# Editing a helical minibinder against a MarR family regulator

The target is a MarR family transcriptional regulator from Lactobacillaceae, or possibly one domain of it.

Target sequence: MKGRDHLQDALSTKPVGQQLKTLAVLIDKRLKNELKDLNLALTGTQASVLILIFEHPDALMLQKQLEETLQLSHPTTRGIVKRLVANQLIATTPLADDRRQICLSLTAQGQALVATNLPAIKSRIASIEQELLRGFSPTEAVQMRQGLTRMLTNLID

Starting binder, 63 residues: DEELKKLIEKHIAHIEKIFRKLSRKKKRRAEEGDEAGAMQIRFMMMGYQDYYGKLAEKLNSLN

Co-folded model of the target and the binder:
């Protein structure tokens, strides 16, 4: 009992930020593998960009908005956009009344790729979520989600 | 072709102006509680977004 309590305490004192970074890396690796299994040569972040544009058909998506929504740095976003353009999945145009901003839109090929694969991609994401929560009671899962939301609010506000 | 690129850019700029007006109108309708009116404007914006995307793709293919 005492030895088990000390082990639990040691594991529970690991910095939360470090644990979250490790989880993010593992989730990214898993998602890339799931996309590869679907024959999609996309990273998870590249897929997230395409899906974000696809799911907002009433918006002219700006690169700045994409950076904010996905919490990506400008250099990272610029690299992702460049690769998606090179793969003919998106098109870019300067915003006419502020040419410093870039508007992103799906090409016909990008639209078809997302529309065809979105249910499978969402199913793979849902499977990762279920695996992450394996062994959690419903109460534990709710408390964990609330804690994560609070941490996000603390850093965004 | 340089003439075609300029024409496409002009249409894109016009669509951007229309989009801003519709976005403001949609927001106002939603604030007034006119959810049906806001949804109707949303569908109009979806049509303009689709056209914008086709023009942008064509413009990129010319570069």
């Amino acid at each position: 009992m005492k030895g088990r309590d000390h082990l639990q305490d040691a594991l529970s004192t690991k910095p939360v930020g470090q644990q979250l970074k490790t989880l993010a890396v593992l989730i990214d690796k898993r998602l890339k593998n799931e996309l590869k299994d679907l024959n999609l040569a996309l990273t998870g972040t590249q897929a997230s960009v395409l899906i974000l544009i696809f799911e907002h058909p009433d918006a002219l998506m700006l690169q700045k908005q994409l950076e904010e929504t996905l919490q990506l740095s400008h250099p990272t976003t610029r690299g992702i956009v460049k690769r998606l353009v090179a793969n003919q999945l998106i098109a870019t145009t300067p915003l006419a009344d502020d040419r410093r901003q870039i508007c992103l839109s799906l090409t016909a090929q990008g639209q078809a790729l997302v529309a065809t694969n979105l249910p499978a991609i969402k199913s793979r994401i849902a499977s990762i979520e279920q695996e992450l929560l394996r062994g959690f009671s419903p109460t534990e899962a709710v408390q964990m989600r609330q804690g994560l939301t609070r941490m996000l609010t603390n850093l965004i506000d | 072709d340089e003439e075609l690129k300029k024409l496409i850019e002009k249409h894109i700029a016009h669509i951007e102006k229309i989009f801003r007006k519709l976005s403001r109108k949609k927001k106002r309708r939603a604030e007034e509680g006119d959810e049906a009116g806001a949804m109707q404007i949303r569908f109009m914006m979806m049509g303009y977004q689709d056209y914008y995307g086709k023009l942008a793709e064509k413009l990129n293919s010319l570069n």

The site on the target consists mainly of strands carrying Ile90 to Pro94 and Cys103 to Leu106, together with two loops, Pro57 to Leu60 and Leu95 to Asp97. Each loop presents an aspartate among nonpolar side chains. The binder's first helix meets both loops, while its second runs from the Asp58 loop across the strands. None of these binders has been made or assayed, so all structures and outcomes are predictions.

## Around the Asp58 loop

Round 1 introduces M44E on the second helix, and the modelled interface improves greatly. Neither methionine nor glutamate holds a steady contact with the target here, though binder Gln49 gains a hydrogen bond to the backbone of target Ala59. A charged side chain may suit this position off the interface better, but the contacts hardly explain so large a gain. The edit is kept.

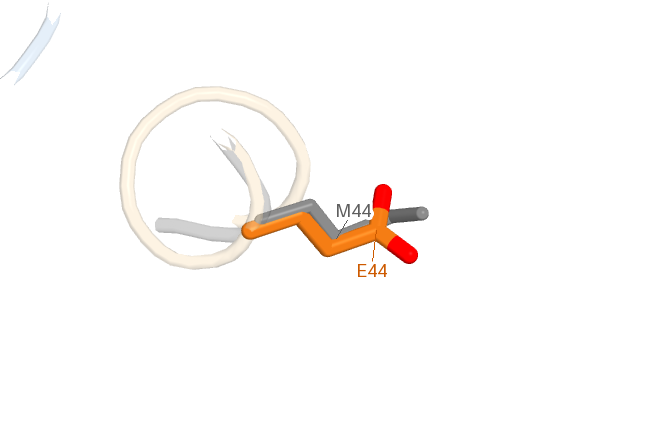
The M44E edit, with the old side chain gray and the new one orange; target residues, blue in other close-ups, are too distant to be drawn. Here and below, any dashes link polar atoms that lie close in one sampled model; the description keeps to bonds found in a majority of the models.

Round 2, F19H/N60Q, is predicted to be helpful, and both edits carry forward. On the first helix, His19 keeps phenylalanine's packing against target Ala59 and Leu60 and now hydrogen bonds to the Asp58 backbone. Near the end of the second helix, the longer Gln60 retains asparagine's contacts with target Ala91 and the Thr92 backbone and also bonds to the Ile90 backbone. Elsewhere, binder Ile12 settles against target Thr93, while binder Gln49 and Tyr52 each lose a hydrogen bond. Either edit could account for the gain.

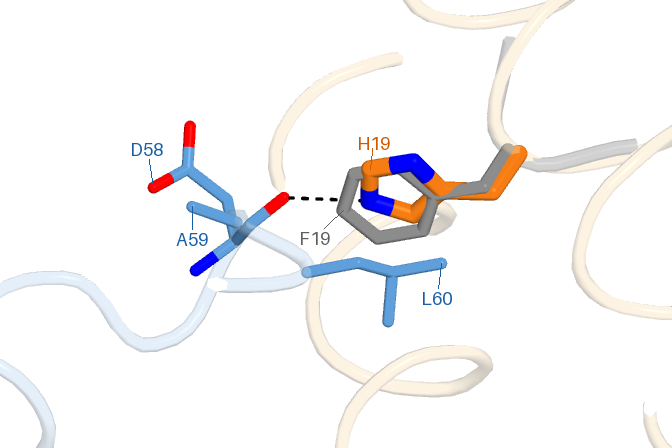
F19H beside target Asp58, Ala59 and Leu60.

With M45R in round 3, the modelled interaction gets much weaker. Binder Met45 rests against target Asp58, and arginine keeps that contact while adding a salt bridge and a backbone hydrogen bond. Binder Ile12 loses target Thr93, but the contacts alone explain the result poorly. Binder Lys26 and Arg42 already pair with Asp58, so another positive charge may crowd them. Met45 stays.

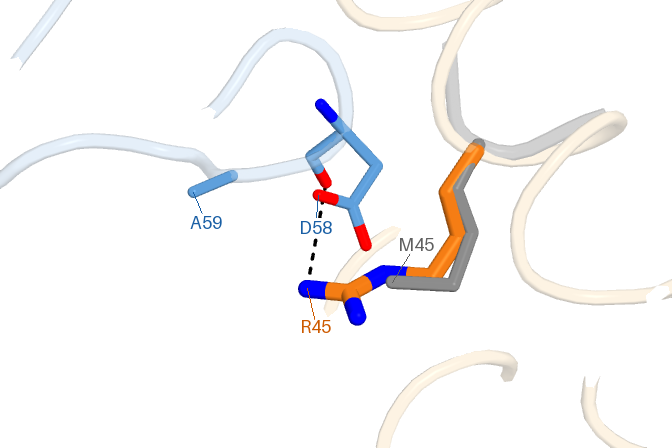
M45R with target Asp58 and Ala59.

Round 4 tries I12L/H19V on the first helix, which is inferior by the score to the best design so far. Leu12 only grazes target Thr93, and Val19 keeps target Leu60 but cannot make histidine's hydrogen bond. Binder Arg42 also loses its salt bridge to target Asp58, and new hydrogen bonds from Arg42 and Ser23 apparently do not compensate. Both edits are dropped.

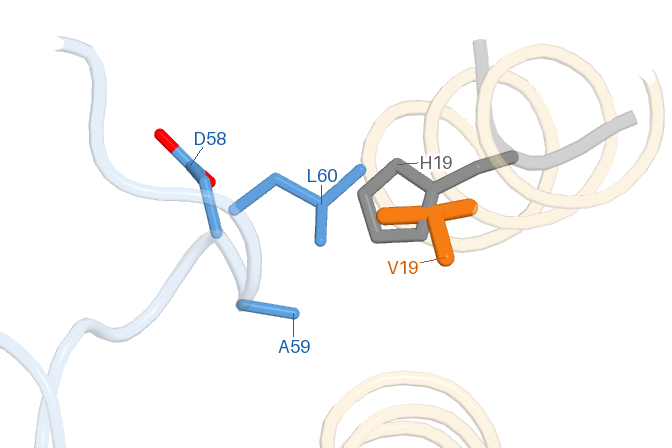
H19V facing target Asp58, Ala59 and Leu60.

## The strands and the loops beside them

In round 5, F43K/G53A, the modelled interface improves, giving a new best design so far. Binder position 43 has no lasting target contact with either side chain. Ala53 brushes target Ser105, as glycine does, and now Leu106 too. Alanine may steady the second helix, and lysine may suit a position off the interface, but their effects cannot be separated.

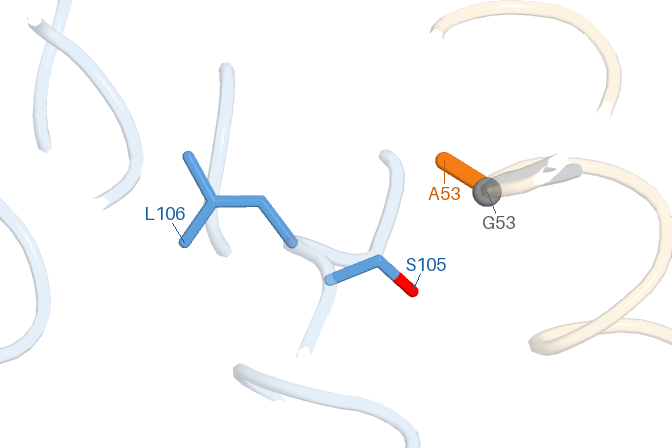
G53A near target Ser105 and Leu106.

Round 6, R20L/K26R, is predicted to be very harmful and is discarded. Before the edits, binder Arg20 and Lys26 form salt bridges with target Asp97 and Asp58, respectively; afterwards the binder cannot be placed reliably. Leucine removes one charge and arginine reshapes the other, and either could be responsible.

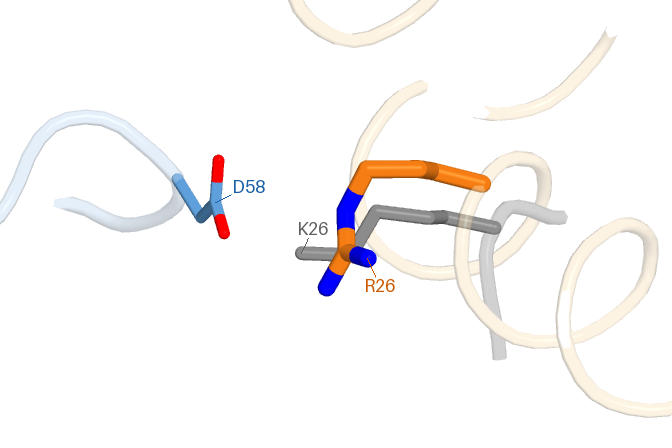
K26R and target Asp58.

Round 7 makes A56G/E57A on the second helix, and the modelled interface deteriorates sharply. Binder Glu57 lies against target Thr107 and hydrogen bonds to the Ala108 backbone, and alanine does neither. Gly56, like the alanine it replaces, only skims the strands, and it may loosen the helix. The binder shifts, separating its Arg42 from target Asp58. Neither edit is kept.

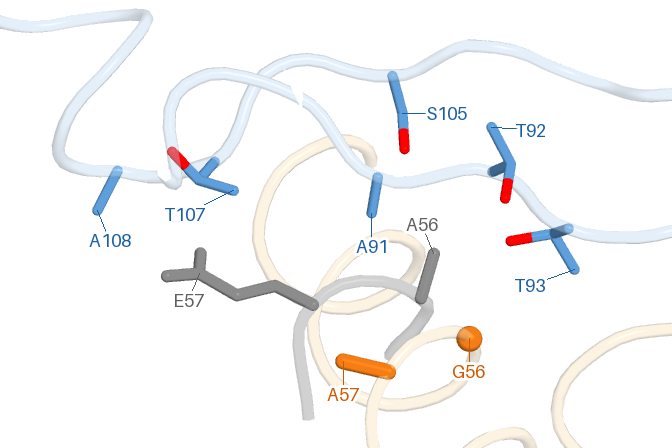
A56G/E57A among target Ala91, Thr92, Thr93, Ser105, Thr107 and Ala108.

A13I, in round 8, is predicted to be harmless but brings no gain. The larger side chain turns a glancing contact between the first helix and target Ala96 into proper packing. Extra nonpolar contact there seems to count for little, and the binder keeps Ala13.

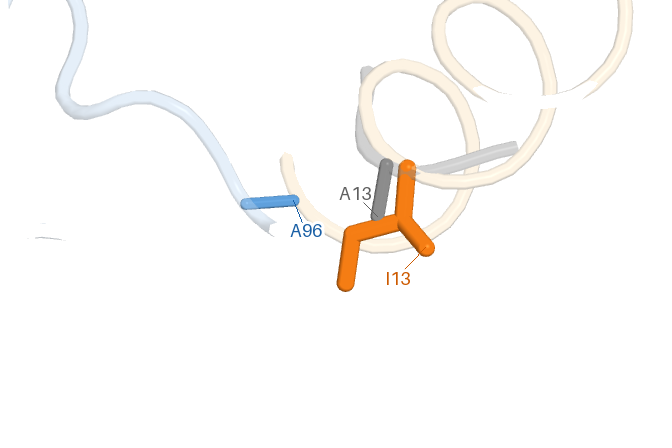
A13I next to target Ala96.

Round 9 combines M45I/E57R and is far inferior by the score. Ile45 lies against target Pro57 instead of Asp58. Binder Arg57 loses glutamate's bond to the target's Ala108 backbone and makes only light contact with Gln88, Ala91 and Thr107. The pose moves again, and both edits are rejected. Together with round 7, this suggests that Glu57 helps hold the helix in register, though neither round isolates it.

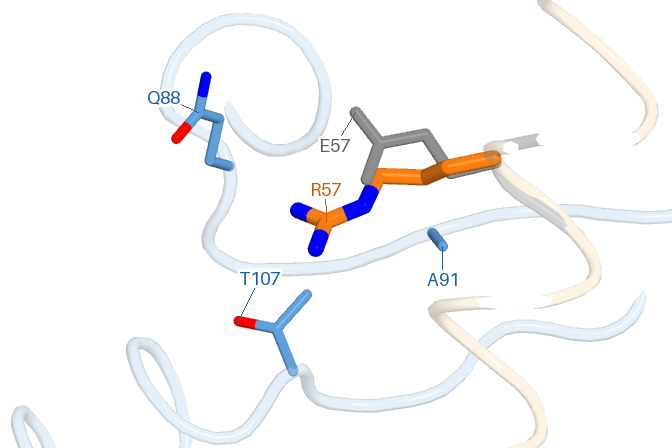
E57R near target Gln88, Ala91 and Thr107, with the old binder laid onto the new pose.

After Q60W in round 10, the modelled interaction gets far weaker. Binder Gln60 bonds to the backbone of target Ile90 and Thr92, whereas the tryptophan variant has no dependable pose. A bulky indole probably cannot reproduce the amide's fit along the strand, and glutamine remains.

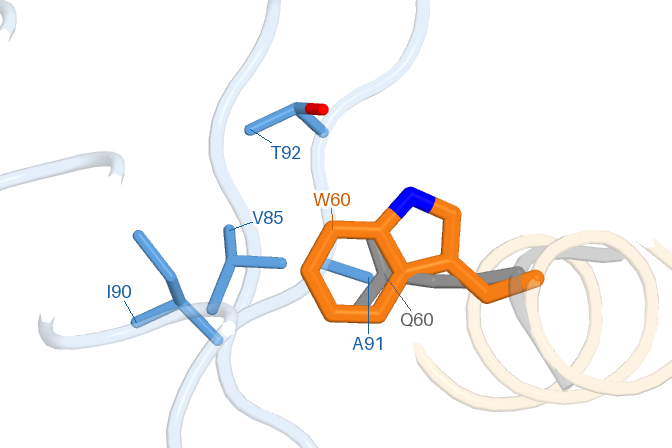
Q60W laid onto the earlier pose, with target Val85, Ile90, Ala91 and Thr92.

Round 11 brings M45Y/A56T, and the modelled interface deteriorates badly. Binder Met45 sits against target Asp58 and Ala56 lies close to the strands, but the variant's position is too uncertain to compare contacts. Both replacements add bulk, and threonine is also less comfortable in a helix, so either could be the cause. The pair is set aside.

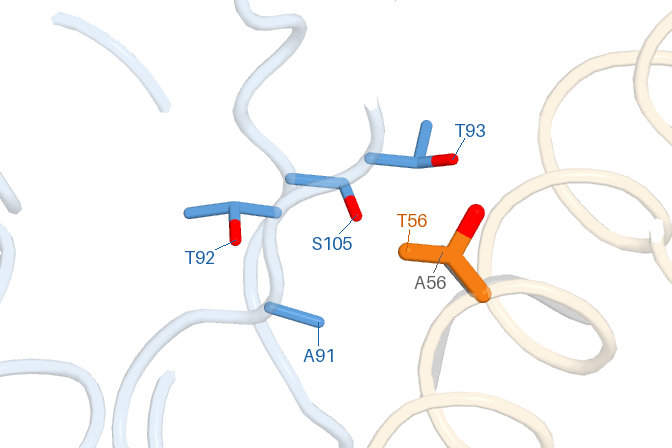
A56T with target Ala91, Thr92, Thr93 and Ser105.

## The two loops and the surface between them

Round 12, H19M/M45R, is predicted to be strongly harmful and is not retained. No trustworthy pose emerges. Methionine cannot supply His19's bond to the backbone of target Asp58, but M45R is already very costly alone, so this says little about binder position 19.

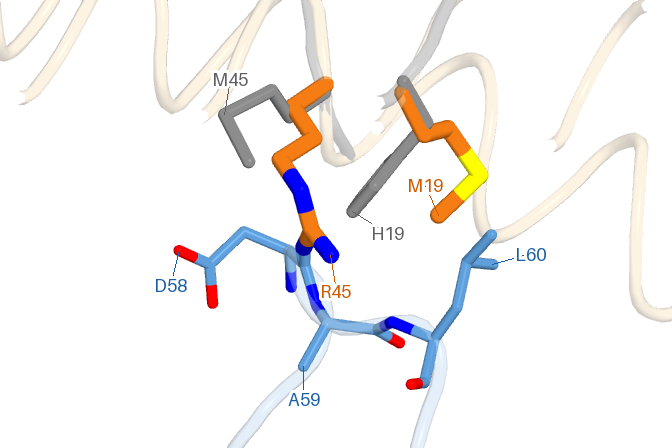
H19M/M45R laid onto the earlier pose, beside target Asp58, Ala59 and Leu60.

In round 13, E16Y/Q60A, the modelled interaction gets weaker. Binder Glu16 lies along target Leu95 and Ala96 and bonds to the Ala96 backbone; tyrosine keeps Leu95 but moves its hydrogen bond to Asp97. Binder Ala60 loses all of glutamine's steady strand contacts. Giving up backbone bonds on both helices plausibly explains the decline, and neither edit carries forward.

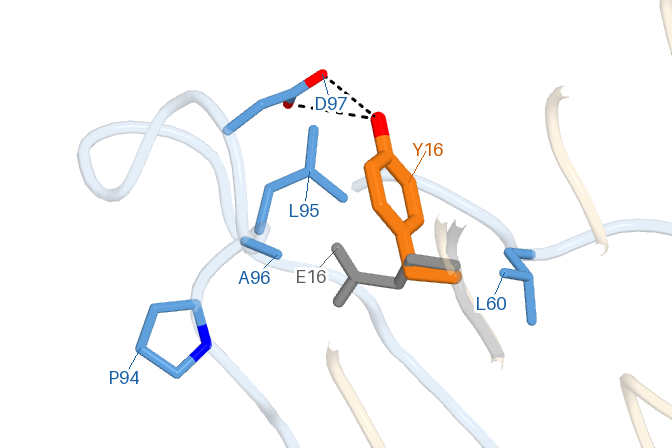
E16Y with target Leu60 and Pro94 through Asp97.

Round 14 tests Y52F, which is about level by the score with the best design so far. The ring, on the second helix, still rests on target Leu60 and Cys103 and adds Thr93 and Ser105. The hydroxyl appears dispensable, but with no clear gain the binder keeps Tyr52.

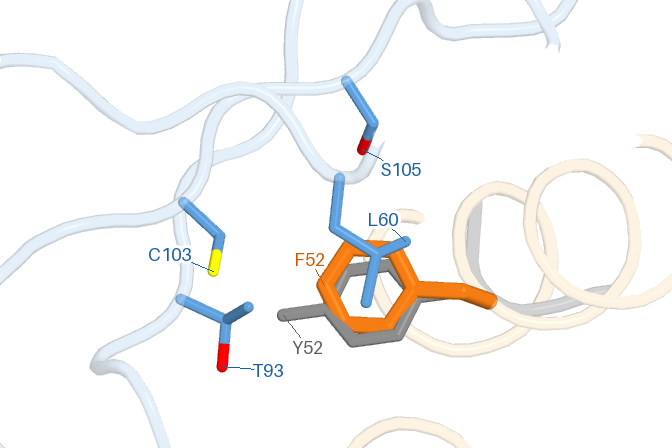
Y52F among target Leu60, Thr93, Cys103 and Ser105.

R20H, in round 15, is predicted to be harmless, with little change either way. Histidine gives up the salt bridge to target Asp97 and makes no steady contact in its place, so that bridge seems to contribute little. This casts some suspicion on K26R in round 6, although leucine at binder position 20 could carry its own penalty. Arg20 stays.

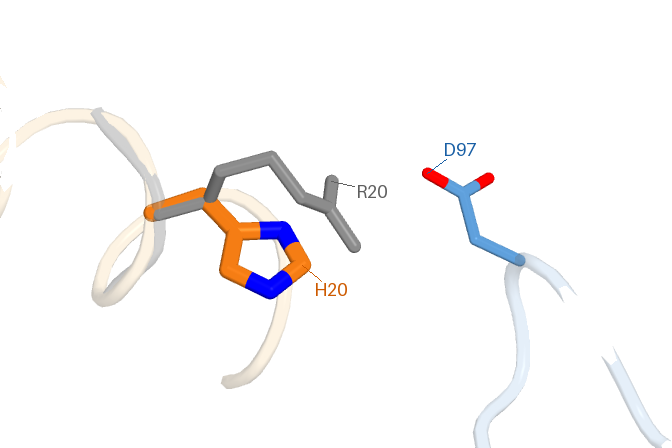
R20H and target Asp97.

Round 16 makes E16R, and the modelled interface deteriorates severely. Where Glu16 fits against target Leu95 and Ala96, arginine leaves the binder without a credible placement. It is longer, oppositely charged and a hydrogen bond donor, so it probably cannot replace an acceptor facing the Ala96 backbone. The edit is rejected.

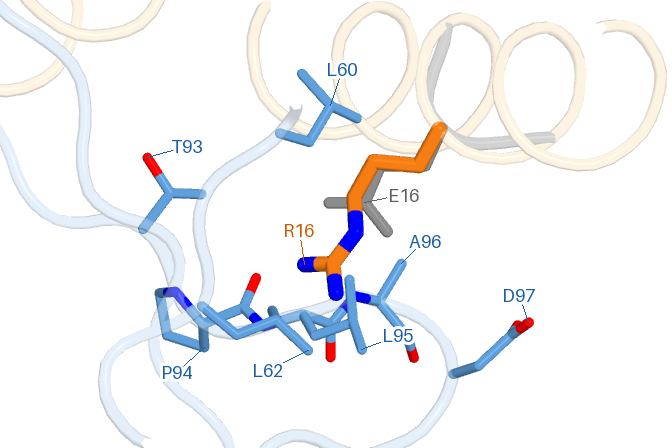
E16R laid onto the earlier pose, near target Leu60, Leu62 and Thr93 through Asp97.

Round 17, R20F/A53K, is markedly inferior by the score. Phe20 trades the salt bridge for packing against target Leu60 and Leu95, and Lys53 presses on target Ser105 and bonds to Gln111. However, binder His19 loses its backbone bond to target Asp58, and binder Tyr52 leaves target Cys103. The new contacts may come at the expense of more useful ones, and neither edit is adopted.

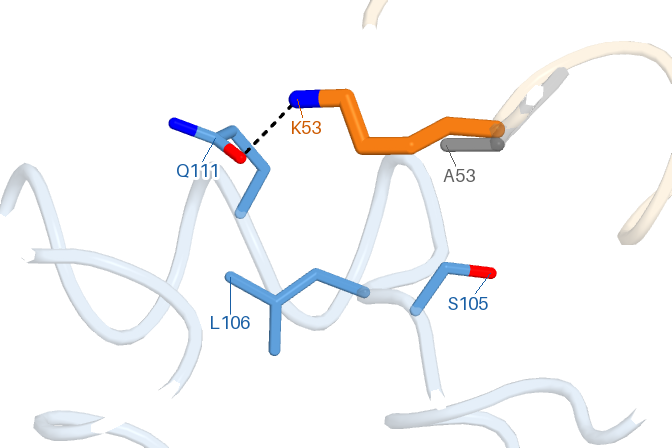
A53K with target Ser105, Leu106 and Gln111.

With R42H/Y52V in round 18, the modelled interaction gets much weaker, and the pair is discarded. The variant cannot be positioned with confidence. Histidine is unlikely to preserve Arg42's salt bridge to target Asp58, and valine is probably too small to span target Leu60 and Cys103, but the share of each is unknown.

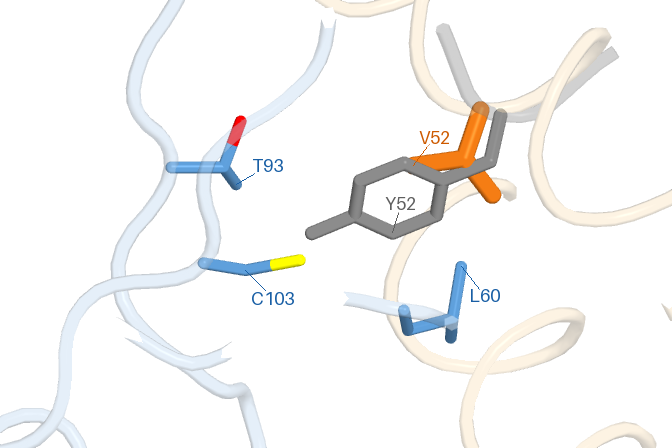
Y52V laid onto the earlier pose, with target Leu60, Thr93 and Cys103.

## The interface as a whole

The best design overall comes from round 5 and carries M44E/F19H/N60Q/F43K/G53A. It is far superior to the start by the score, and its interface is predicted with confidence.

Final binder: DEELKKLIEKHIAHIEKIHRKLSRKKKRRAEEGDEAGAMQIRKEMMGYQDYYAKLAEKLQSLN

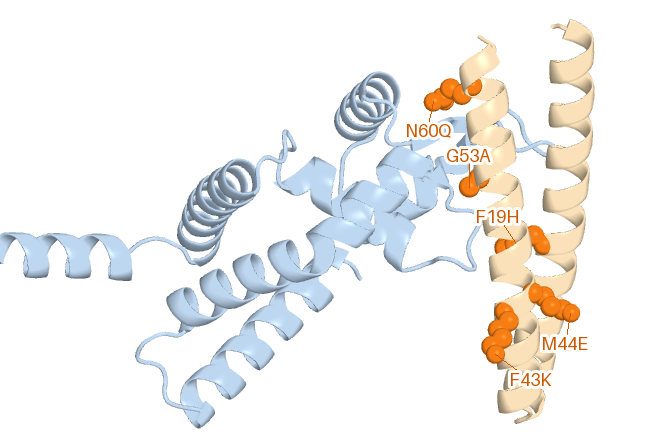
The final complex, with the target pale blue, the binder pale orange and side chains that differ from the start as orange spheres.

The predictions favor a binder whose polar side chains reach the target's backbone at well separated points: Glu16 to target Ala96, His19 to Asp58, Glu57 to Ala108, and Gln60 to Ile90 and Thr92. Single edits support the choices at binder positions 16 and 60, while the evidence for 19 and 57 comes from paired edits.

Around target Asp58, the favored design keeps Lys26 and Arg42 for charge pairing and Met45 and Met46 for packing. Binder position 52 takes an aromatic ring, tyrosine or phenylalanine, over target Leu60 and Cys103. Small alanines at binder positions 53 and 56 face the strands, and charged residues at 43 and 44 sit off the interface. Isoleucine at 13 and histidine at 20 are tolerated.

The predictions disfavor arginine at binder positions 16 and 45 and tryptophan at 60. More broadly, they argue against adding bulk or new contacts at the cost of the existing hydrogen bonds to the target's backbone.